Side-chain changes in a minibinder against a Fido domain-containing protein

The target is a Fido domain-containing protein from Eubacteriales, possibly a single domain of it.

Target sequence: MTTLLDEYNAADKHDLHGLAKFHADYEAIHPFQDGNGRTGRLILFKECLKNDIIPFVVNDSRKAEYYHALNTAQTKQDYSLLERFFREEQTEYRQQVEGFLPPVEK

Starting binder sequence: MNFSLFRFLEFYFKLFQQEFKEFFEDNGDEDELEKQFNEILEELRKRLSGYPKEEVDRAFREARRKFRRFIRELKREKRRKRRKRKQ

The predicted pose of the binder on its target:
Amino acid sequence: MTTLLDEYNAADKHDLHGLAKFHADYEAIHPFQDGNGRTGRLILFKECLKNDIIPFVVNDSRKAEYYHALNTAQTKQDYSLLERFFREEQTEYRQQVEGFLPPVEK
Amino acid sequence: MNFSLFRFLEFYFKLFQQEFKEFFEDNGDEDELEKQFNEILEELRKRLSGYPKEEVDRAFREARRKFRRFIRELKREKRRKRRKRKQ
């Protein structure tokens, strides 16, 4: 855990790829732990906000796709499925959130 | 555009209700869950600088009240399930 956090915190800002890698590595460390393993998705939401990335949640109807993408990231170090999954959830979430936030275009 | 801060926070809370429920079903630490919820609220505050501070503070107090009420309901539901198992 400490090495994962040290590597993550060394960068000042993260993009979606960096968040996907961190999330997959975090979940691998705590696959059967108590609430710490379950807080990984809450932490991901928080880190999206910190990095000016549209936050999202994992939709229940897509949980199987999420777990497959997570497993591929963890076993093959191939984060492309997880990143695609995140972007797709962001699109759905963006439409719901944009109507509530103050306009930034001015 | 959208001026309803309370509606935004209600939407956010609804999105996380399933995550909170799963956390409790896995015997997660209630204090850790509350810590994460509060940290998310503080990150949201940074994105709400366009709203009056007192309005944000009031909305966050209400969000925390809803969170605590929801946790109490989950605890009550968990006790009911144990009784029905007759173990």

All structures and binding outcomes here are computed predictions, not measurements.

Round 1 changes the binder's isoleucine 40 to aspartate, glutamate 43 to glutamine and leucine 44 to methionine, all in helix 2. Ile40 packs against target Leu42, Phe45 and Lys46, Glu43 against target Leu49 and Lys50, and Leu44 against target Leu49. The variant shows a large loss in predicted affinity. No reliable pose emerges. Burying aspartate against nonpolar side chains is a plausible cause, although the changes are not separated.

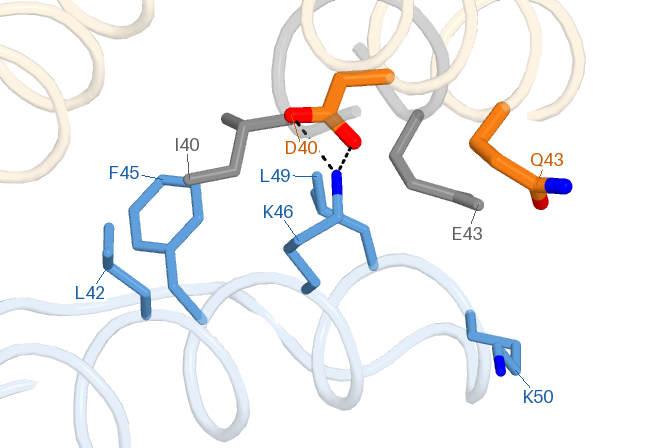
Isoleucine 40 to aspartate and glutamate 43 to glutamine near target Leu42, Phe45, Lys46, Leu49 and Lys50, with old side chains gray, new ones orange and target residues blue. In every panel, a dashed line is a polar contact in that particular model; a bond that most other predictions lack is treated as absent in the text.

Round 2 changes arginine 47 to methionine. This helix 2 arginine lies against target Leu49, hydrogen-bonds to its backbone and forms a salt bridge with target Asp52. With methionine, the modelled association seems to deteriorate. The binder's placement becomes uncertain, perhaps because methionine can replace neither polar interaction.

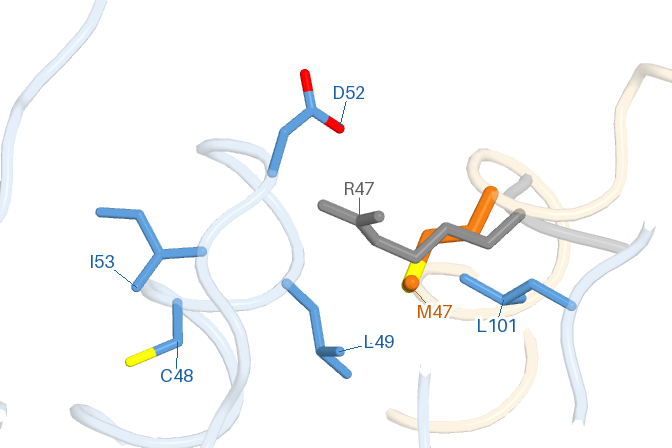
Arginine 47 to methionine near target Leu49 and Asp52.

Round 3 changes tyrosine 51 to tryptophan, in a binder loop that grazes target Phe100 and Pro102. Per the model, binding moves downward relative to the running best. The variant has no dependable pose, and such light original contacts do not explain why.

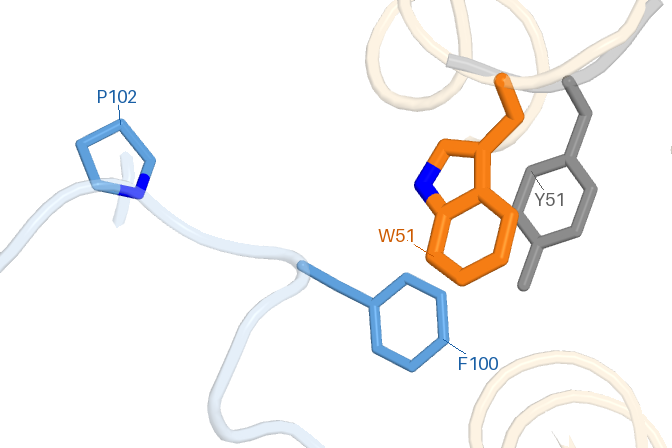
Tyrosine 51 to tryptophan near target Phe100 and Pro102.

Round 4 changes phenylalanine 16 to leucine in helix 1, where the ring rests on target Leu42, Phe45 and Val57. Predicted affinity probably rises above the running best, and the change is kept. Leu16 touches only target Phe45, while binder Phe23 gains target Leu42. A smaller hydrophobic side chain may let the helix settle more comfortably.

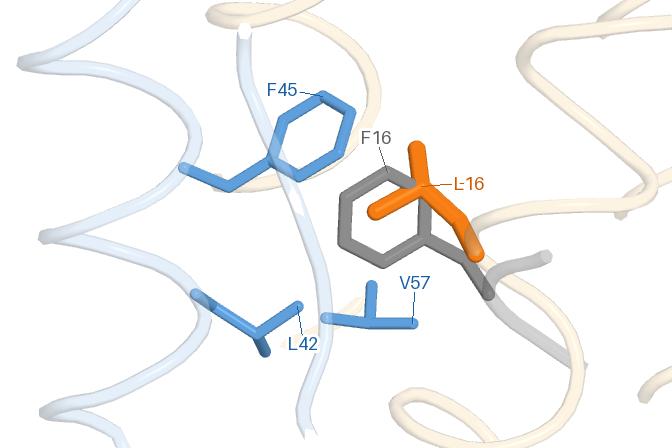
Phenylalanine 16 to leucine near target Leu42, Phe45 and Val57.

Round 5 changes leucine 16 to glutamate, phenylalanine 23 to methionine and arginine 47 to methionine. Leu16 meets target Phe45, Phe23 meets target Arg38, Thr39 and Leu42, and Arg47 now meets target Leu49 and Leu101. The computed effect on binding is strongly unfavorable. No trustworthy pose remains. Met47 was already unfavorable alone, and a charge beside target Phe45 may add to the cost.

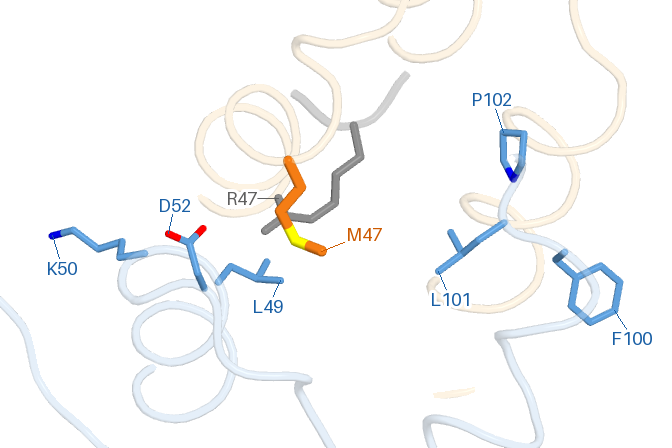
Arginine 47 to methionine near target Leu49, Asp52 and Leu101.

Round 6 changes leucine 44, which rests on target Leu49, to phenylalanine. The result is parity in predicted affinity, so leucine stays. The ring also reaches target Phe45, and binder Phe8 gains target Val97. There appears to be room for more bulk here, but no reward for it.

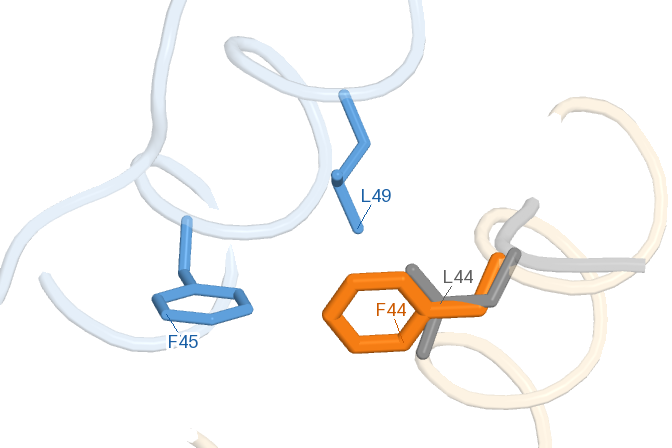
Leucine 44 to phenylalanine near target Phe45 and Leu49.

Round 7 changes phenylalanine 11 to tyrosine, tyrosine 12 to lysine and aspartate 29 to glycine. In helix 1, Phe11 contacts target Tyr93, Gln96 and Val97, and Tyr12 contacts target Phe45, Pro55 and Val97. The loop residue Asp29 brushes target Gly35 and Asn36. The predicted association seems to weaken. Tyr11 hydrogen-bonds to target Gln96 and Lys12 to target Tyr93, while Gly29 has no lasting contact. The pose shifts and binder Glu22 loses its salt bridge to target Lys63, which may offset the new bonds.

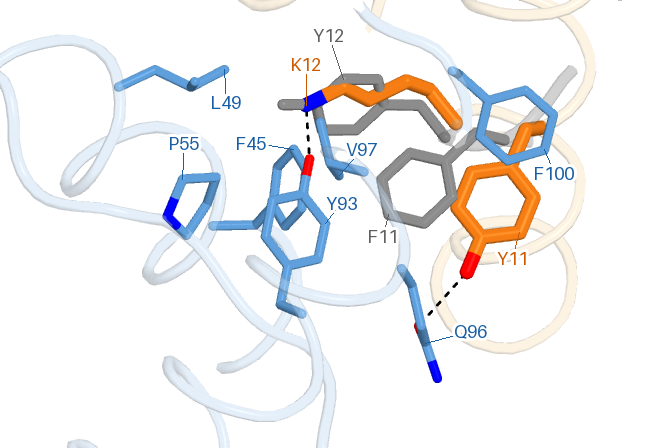
Phenylalanine 11 to tyrosine and tyrosine 12 to lysine near target Phe45, Tyr93, Gln96 and Val97.

Round 8 changes aspartate 26 to tyrosine, glycine 28 to serine and tyrosine 51 to isoleucine. Asp26, late in helix 1, lies against target Phe32 and Gly37. Gly28, in the following loop, skims target Gly35, Asn36 and Gly37, and Tyr51 skims target Phe100. Modelled binding moves downward. Tyr26 packs against target Asp34, Gly35 and Arg38, Ile51 against target Phe100, and Ser28 makes no stable contact. These contacts offer no clear reason for the decline.

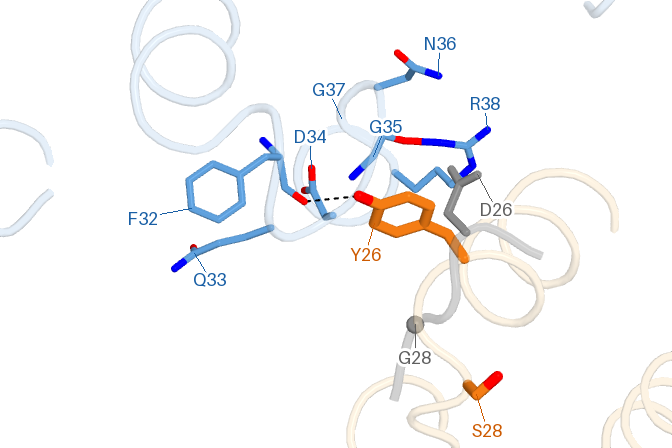
Aspartate 26 to tyrosine and glycine 28 to serine near target Phe32, Asp34, Gly35, Gly37 and Arg38.

Round 9 changes leucine 16 to valine, glutamate 22 to glutamine and isoleucine 40 to glutamate. Leu16 and Ile40 both touch target Phe45, and Ile40 also touches target Lys46. Glu22, in helix 1, forms salt bridges with target Arg41 and Lys63 but sits near target Asp60. Predicted affinity probably sinks far below the running best. The variant cannot be placed with confidence. As in round 1, an acid at position 40 is a suspect, though neutralizing Glu22 or shortening Leu16 could also matter.

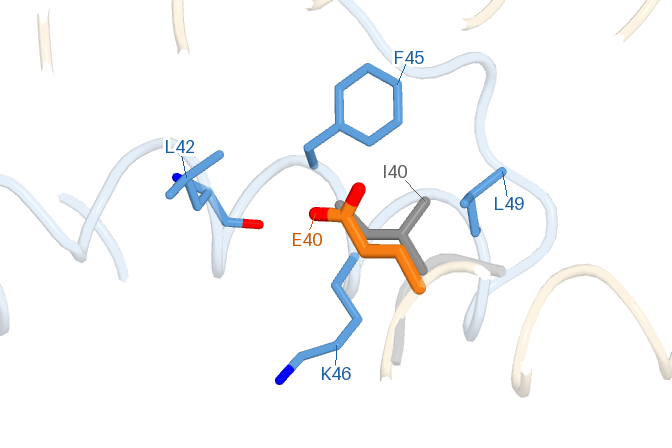
Isoleucine 40 to glutamate near target Leu42, Phe45 and Lys46, with the variant laid onto the earlier design's pose.

Round 10 changes aspartate 26, which contacts target Phe32 and Gly37, to alanine. The computed effect on binding is essentially null, and the running best is unchanged. Ala26 only grazes target Asp34, Gly35 and Arg38, suggesting that the aspartate contributes little.

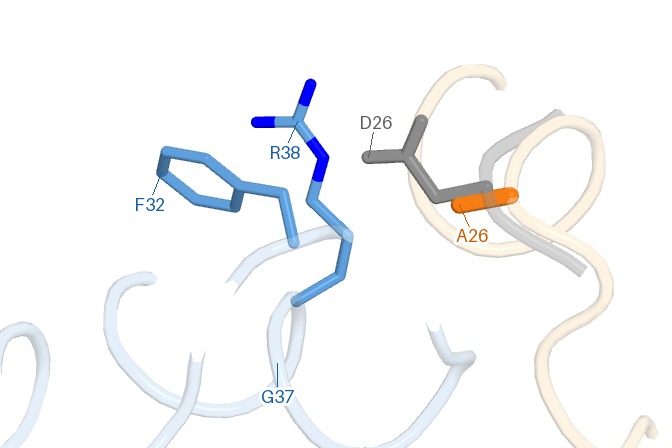
Aspartate 26 to alanine near target Phe32, Gly37 and Arg38.

Round 11 changes tyrosine 12 to asparagine, replacing the ring that lies against target Phe45, Pro55 and Val97. The variant gains predicted affinity and becomes the running best. Asn12 packs against target Tyr93 and hydrogen-bonds to it. Binder Ser4, Phe8 and Glu19 gain target Phe100, Val97 and Leu42, respectively, although Glu22 parts from target Lys63. Lys12 also bonded to target Tyr93 in round 7, so asparagine's compactness may matter as much as the bond.

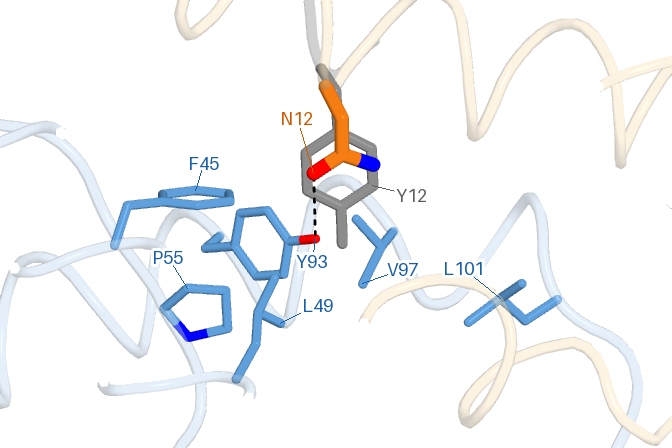
Tyrosine 12 to asparagine near target Phe45, Pro55, Tyr93 and Val97.

Round 12 changes phenylalanine 8 to methionine, leucine 44 to tyrosine and tyrosine 51 to glutamate. Phe8, in helix 1, sits against target Val97, Phe100 and Leu101, and Leu44 against target Leu49. Tyr51 now hydrogen-bonds to the backbone of target Phe100 and rests on target Pro102. The modelled association seems to deteriorate sharply. Tyr44 retains target Leu49, but Met8 only brushes target Tyr93 and Val97, and Glu51 makes no lasting contact. Losing both rings from the target's nonpolar patch around Phe100 is a likely explanation.

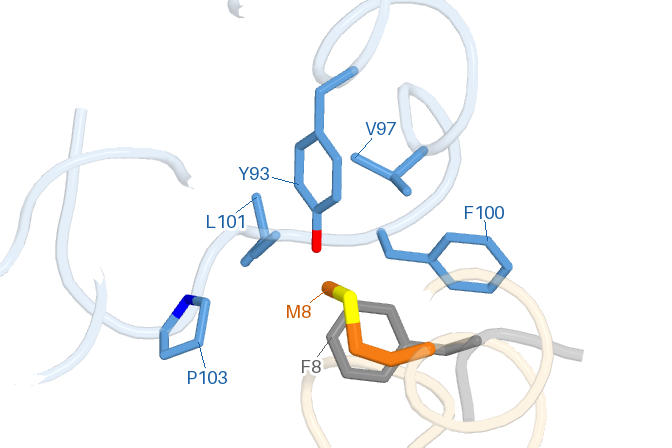
Phenylalanine 8 to methionine near target Tyr93, Val97, Phe100 and Leu101.

Round 13 changes glutamine 36 to isoleucine, glutamate 39 to tyrosine and leucine 48 to aspartate. In helix 2, Gln36 touches target Leu42 and hydrogen-bonds to target Lys46, with which Glu39 forms a salt bridge. The loop residue Leu48 grazes target Leu101. Per the model, binding falls relative to the running best. Ile36 keeps target Leu42, Tyr39 merely lies against target Lys46, and Asp48 has no stable contact. Depriving the lysine of these polar partners may be the main cost.

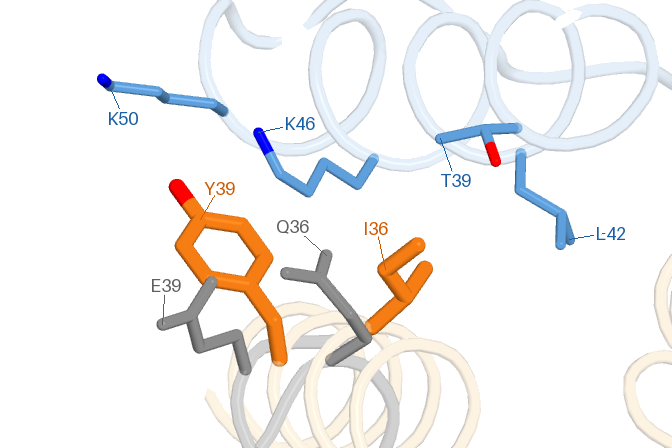
Glutamine 36 to isoleucine and glutamate 39 to tyrosine near target Leu42 and Lys46.

Round 14 changes phenylalanine 11 to asparagine, leucine 16 to tyrosine and glutamine 36 to phenylalanine. Phe11 contacts target Tyr93, Gln96, Val97 and Phe100, Leu16 contacts target Leu42 and Phe45, and Gln36 contacts target Leu42 and Lys46. Predicted affinity probably sinks below the running best. Asn11 keeps target Phe100 and bonds to the backbone of target Gln96. Tyr16 adds target Val57 and a bond to the backbone of target Phe56. Phe36 packs against target Leu42 and Ile43 but cannot hydrogen-bond to target Lys46. That loss, reduced packing at position 11 or the return of a ring at 16 could each contribute.

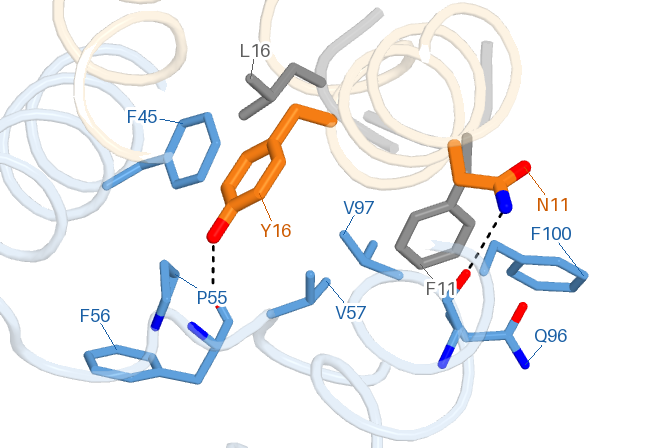
Leucine 16 to tyrosine and phenylalanine 11 to asparagine near target Phe45, Phe56, Val57, Gln96 and Phe100.

Round 15 changes phenylalanine 8 to tyrosine, phenylalanine 11 to valine and proline 52 to asparagine. Together the phenylalanines cover target Tyr93, Gln96, Val97, Phe100 and Leu101, while the loop residue Pro52 has no regular contact. The computed effect on binding is favorable, and all three changes are carried forward. Tyr8 meets target Val97 and Leu101, Val11 meets target Gln96, Val97 and Phe100, and Asn52 stays free. Binder Glu22 regains its salt bridge to target Lys63. A smaller nonpolar residue beside a retained ring may fit better, but no single change can be credited.

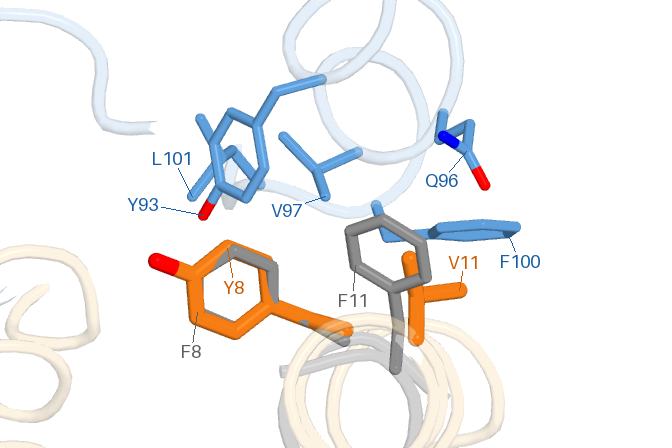
Phenylalanine 11 to valine and phenylalanine 8 to tyrosine near target Gln96, Val97, Phe100 and Leu101.

Round 16 changes glutamate 22 to aspartate, aspartate 26 to alanine and glutamine 36 to glutamate. Glu22 pairs with target Arg41 and Lys63 close to target Asp60, Asp26 skims target Phe32, Gly35, Gly37 and Arg38, and Gln36 hydrogen-bonds to target Lys46. The variant gains predicted affinity and becomes the running best. Asp22 keeps target Arg41 and leaves both Lys63 and the like-charged Asp60. Ala26 rests on target Gly37, and Glu36 touches target Leu42 and forms a salt bridge with target Lys46. Since Ala26 alone was neutral earlier, better charge matching is the likelier reason.

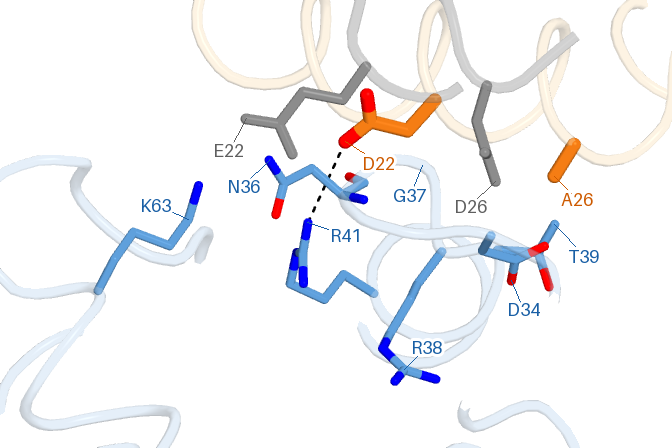
Glutamate 22 to aspartate and aspartate 26 to alanine near target Gly37, Arg38, Arg41 and Lys63.

Round 17 changes glutamate 43, which lies along target Leu49 and Lys50, to glycine. The modelled association seems to deteriorate, and glutamate stays. Gly43 hardly reaches target Leu49. Binder Lys46 gains hydrogen bonds to the target backbone, but binder Asp22 loses its salt bridge to target Arg41. Glycine removes packing and probably also loosens helix 2.

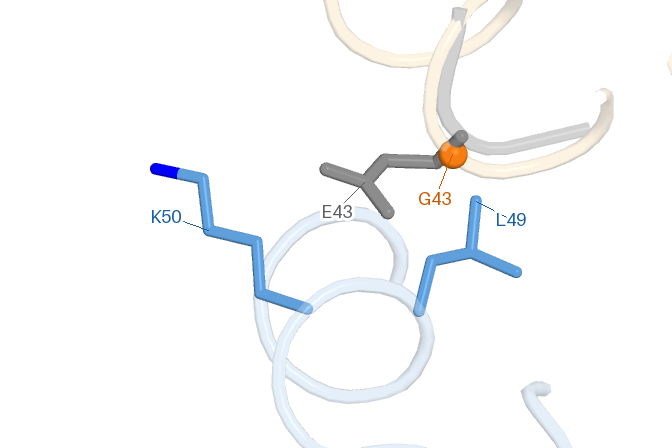
Glutamate 43 to glycine near target Leu49 and Lys50.

The best design overall is that of round 16, which includes the changes from rounds 4, 11 and 15. Its modelled interface is confident, and its predicted binding is far better than that of the start.

Final binder sequence: MNFSLFRYLEVNFKLLQQEFKDFFEANGDEDELEKEFNEILEELRKRLSGYNKEEVDRAFREARRKFRRFIRELKREKRRKRRKRKQ

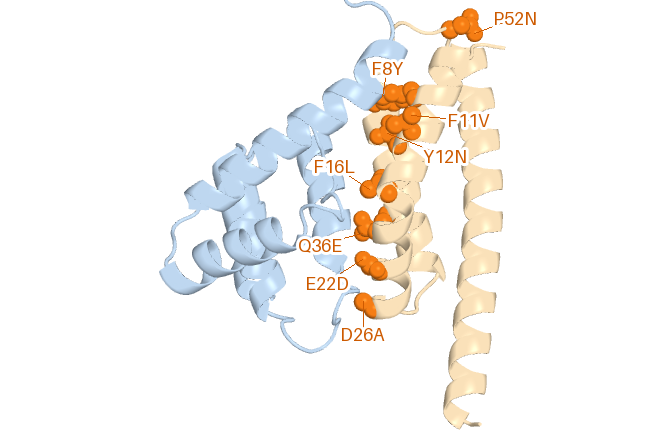
The final complex, with the target pale blue, the binder pale orange and side chains that differ from the start as orange spheres.

The predictions favor nonpolar side chains against the target's Leu42, Phe45 and Leu49, supplied by binder Leu16, Phe20, Phe23, Ile40 and Leu44. For the target's stretch from Tyr93 to Pro102, they favor a ring at binder position 8, valine at 11 alongside Leu15, a compact hydrogen-bonding asparagine at 12 and tyrosine at 51. They also favor acids at binder positions 19 and 22 for target Arg41, and at 36 and 39 for target Lys46, with Glu43 and Arg47 retained beside target Leu49.

The predictions disfavor the original large rings at binder positions 12 and 16, glycine at 43, methionine at 47 and tryptophan at 51. On evidence from combined changes only, they also argue against acids at 16 or 40 and against removing the polar partners of target Lys46. Additional contacts alone do not reliably improve predicted binding.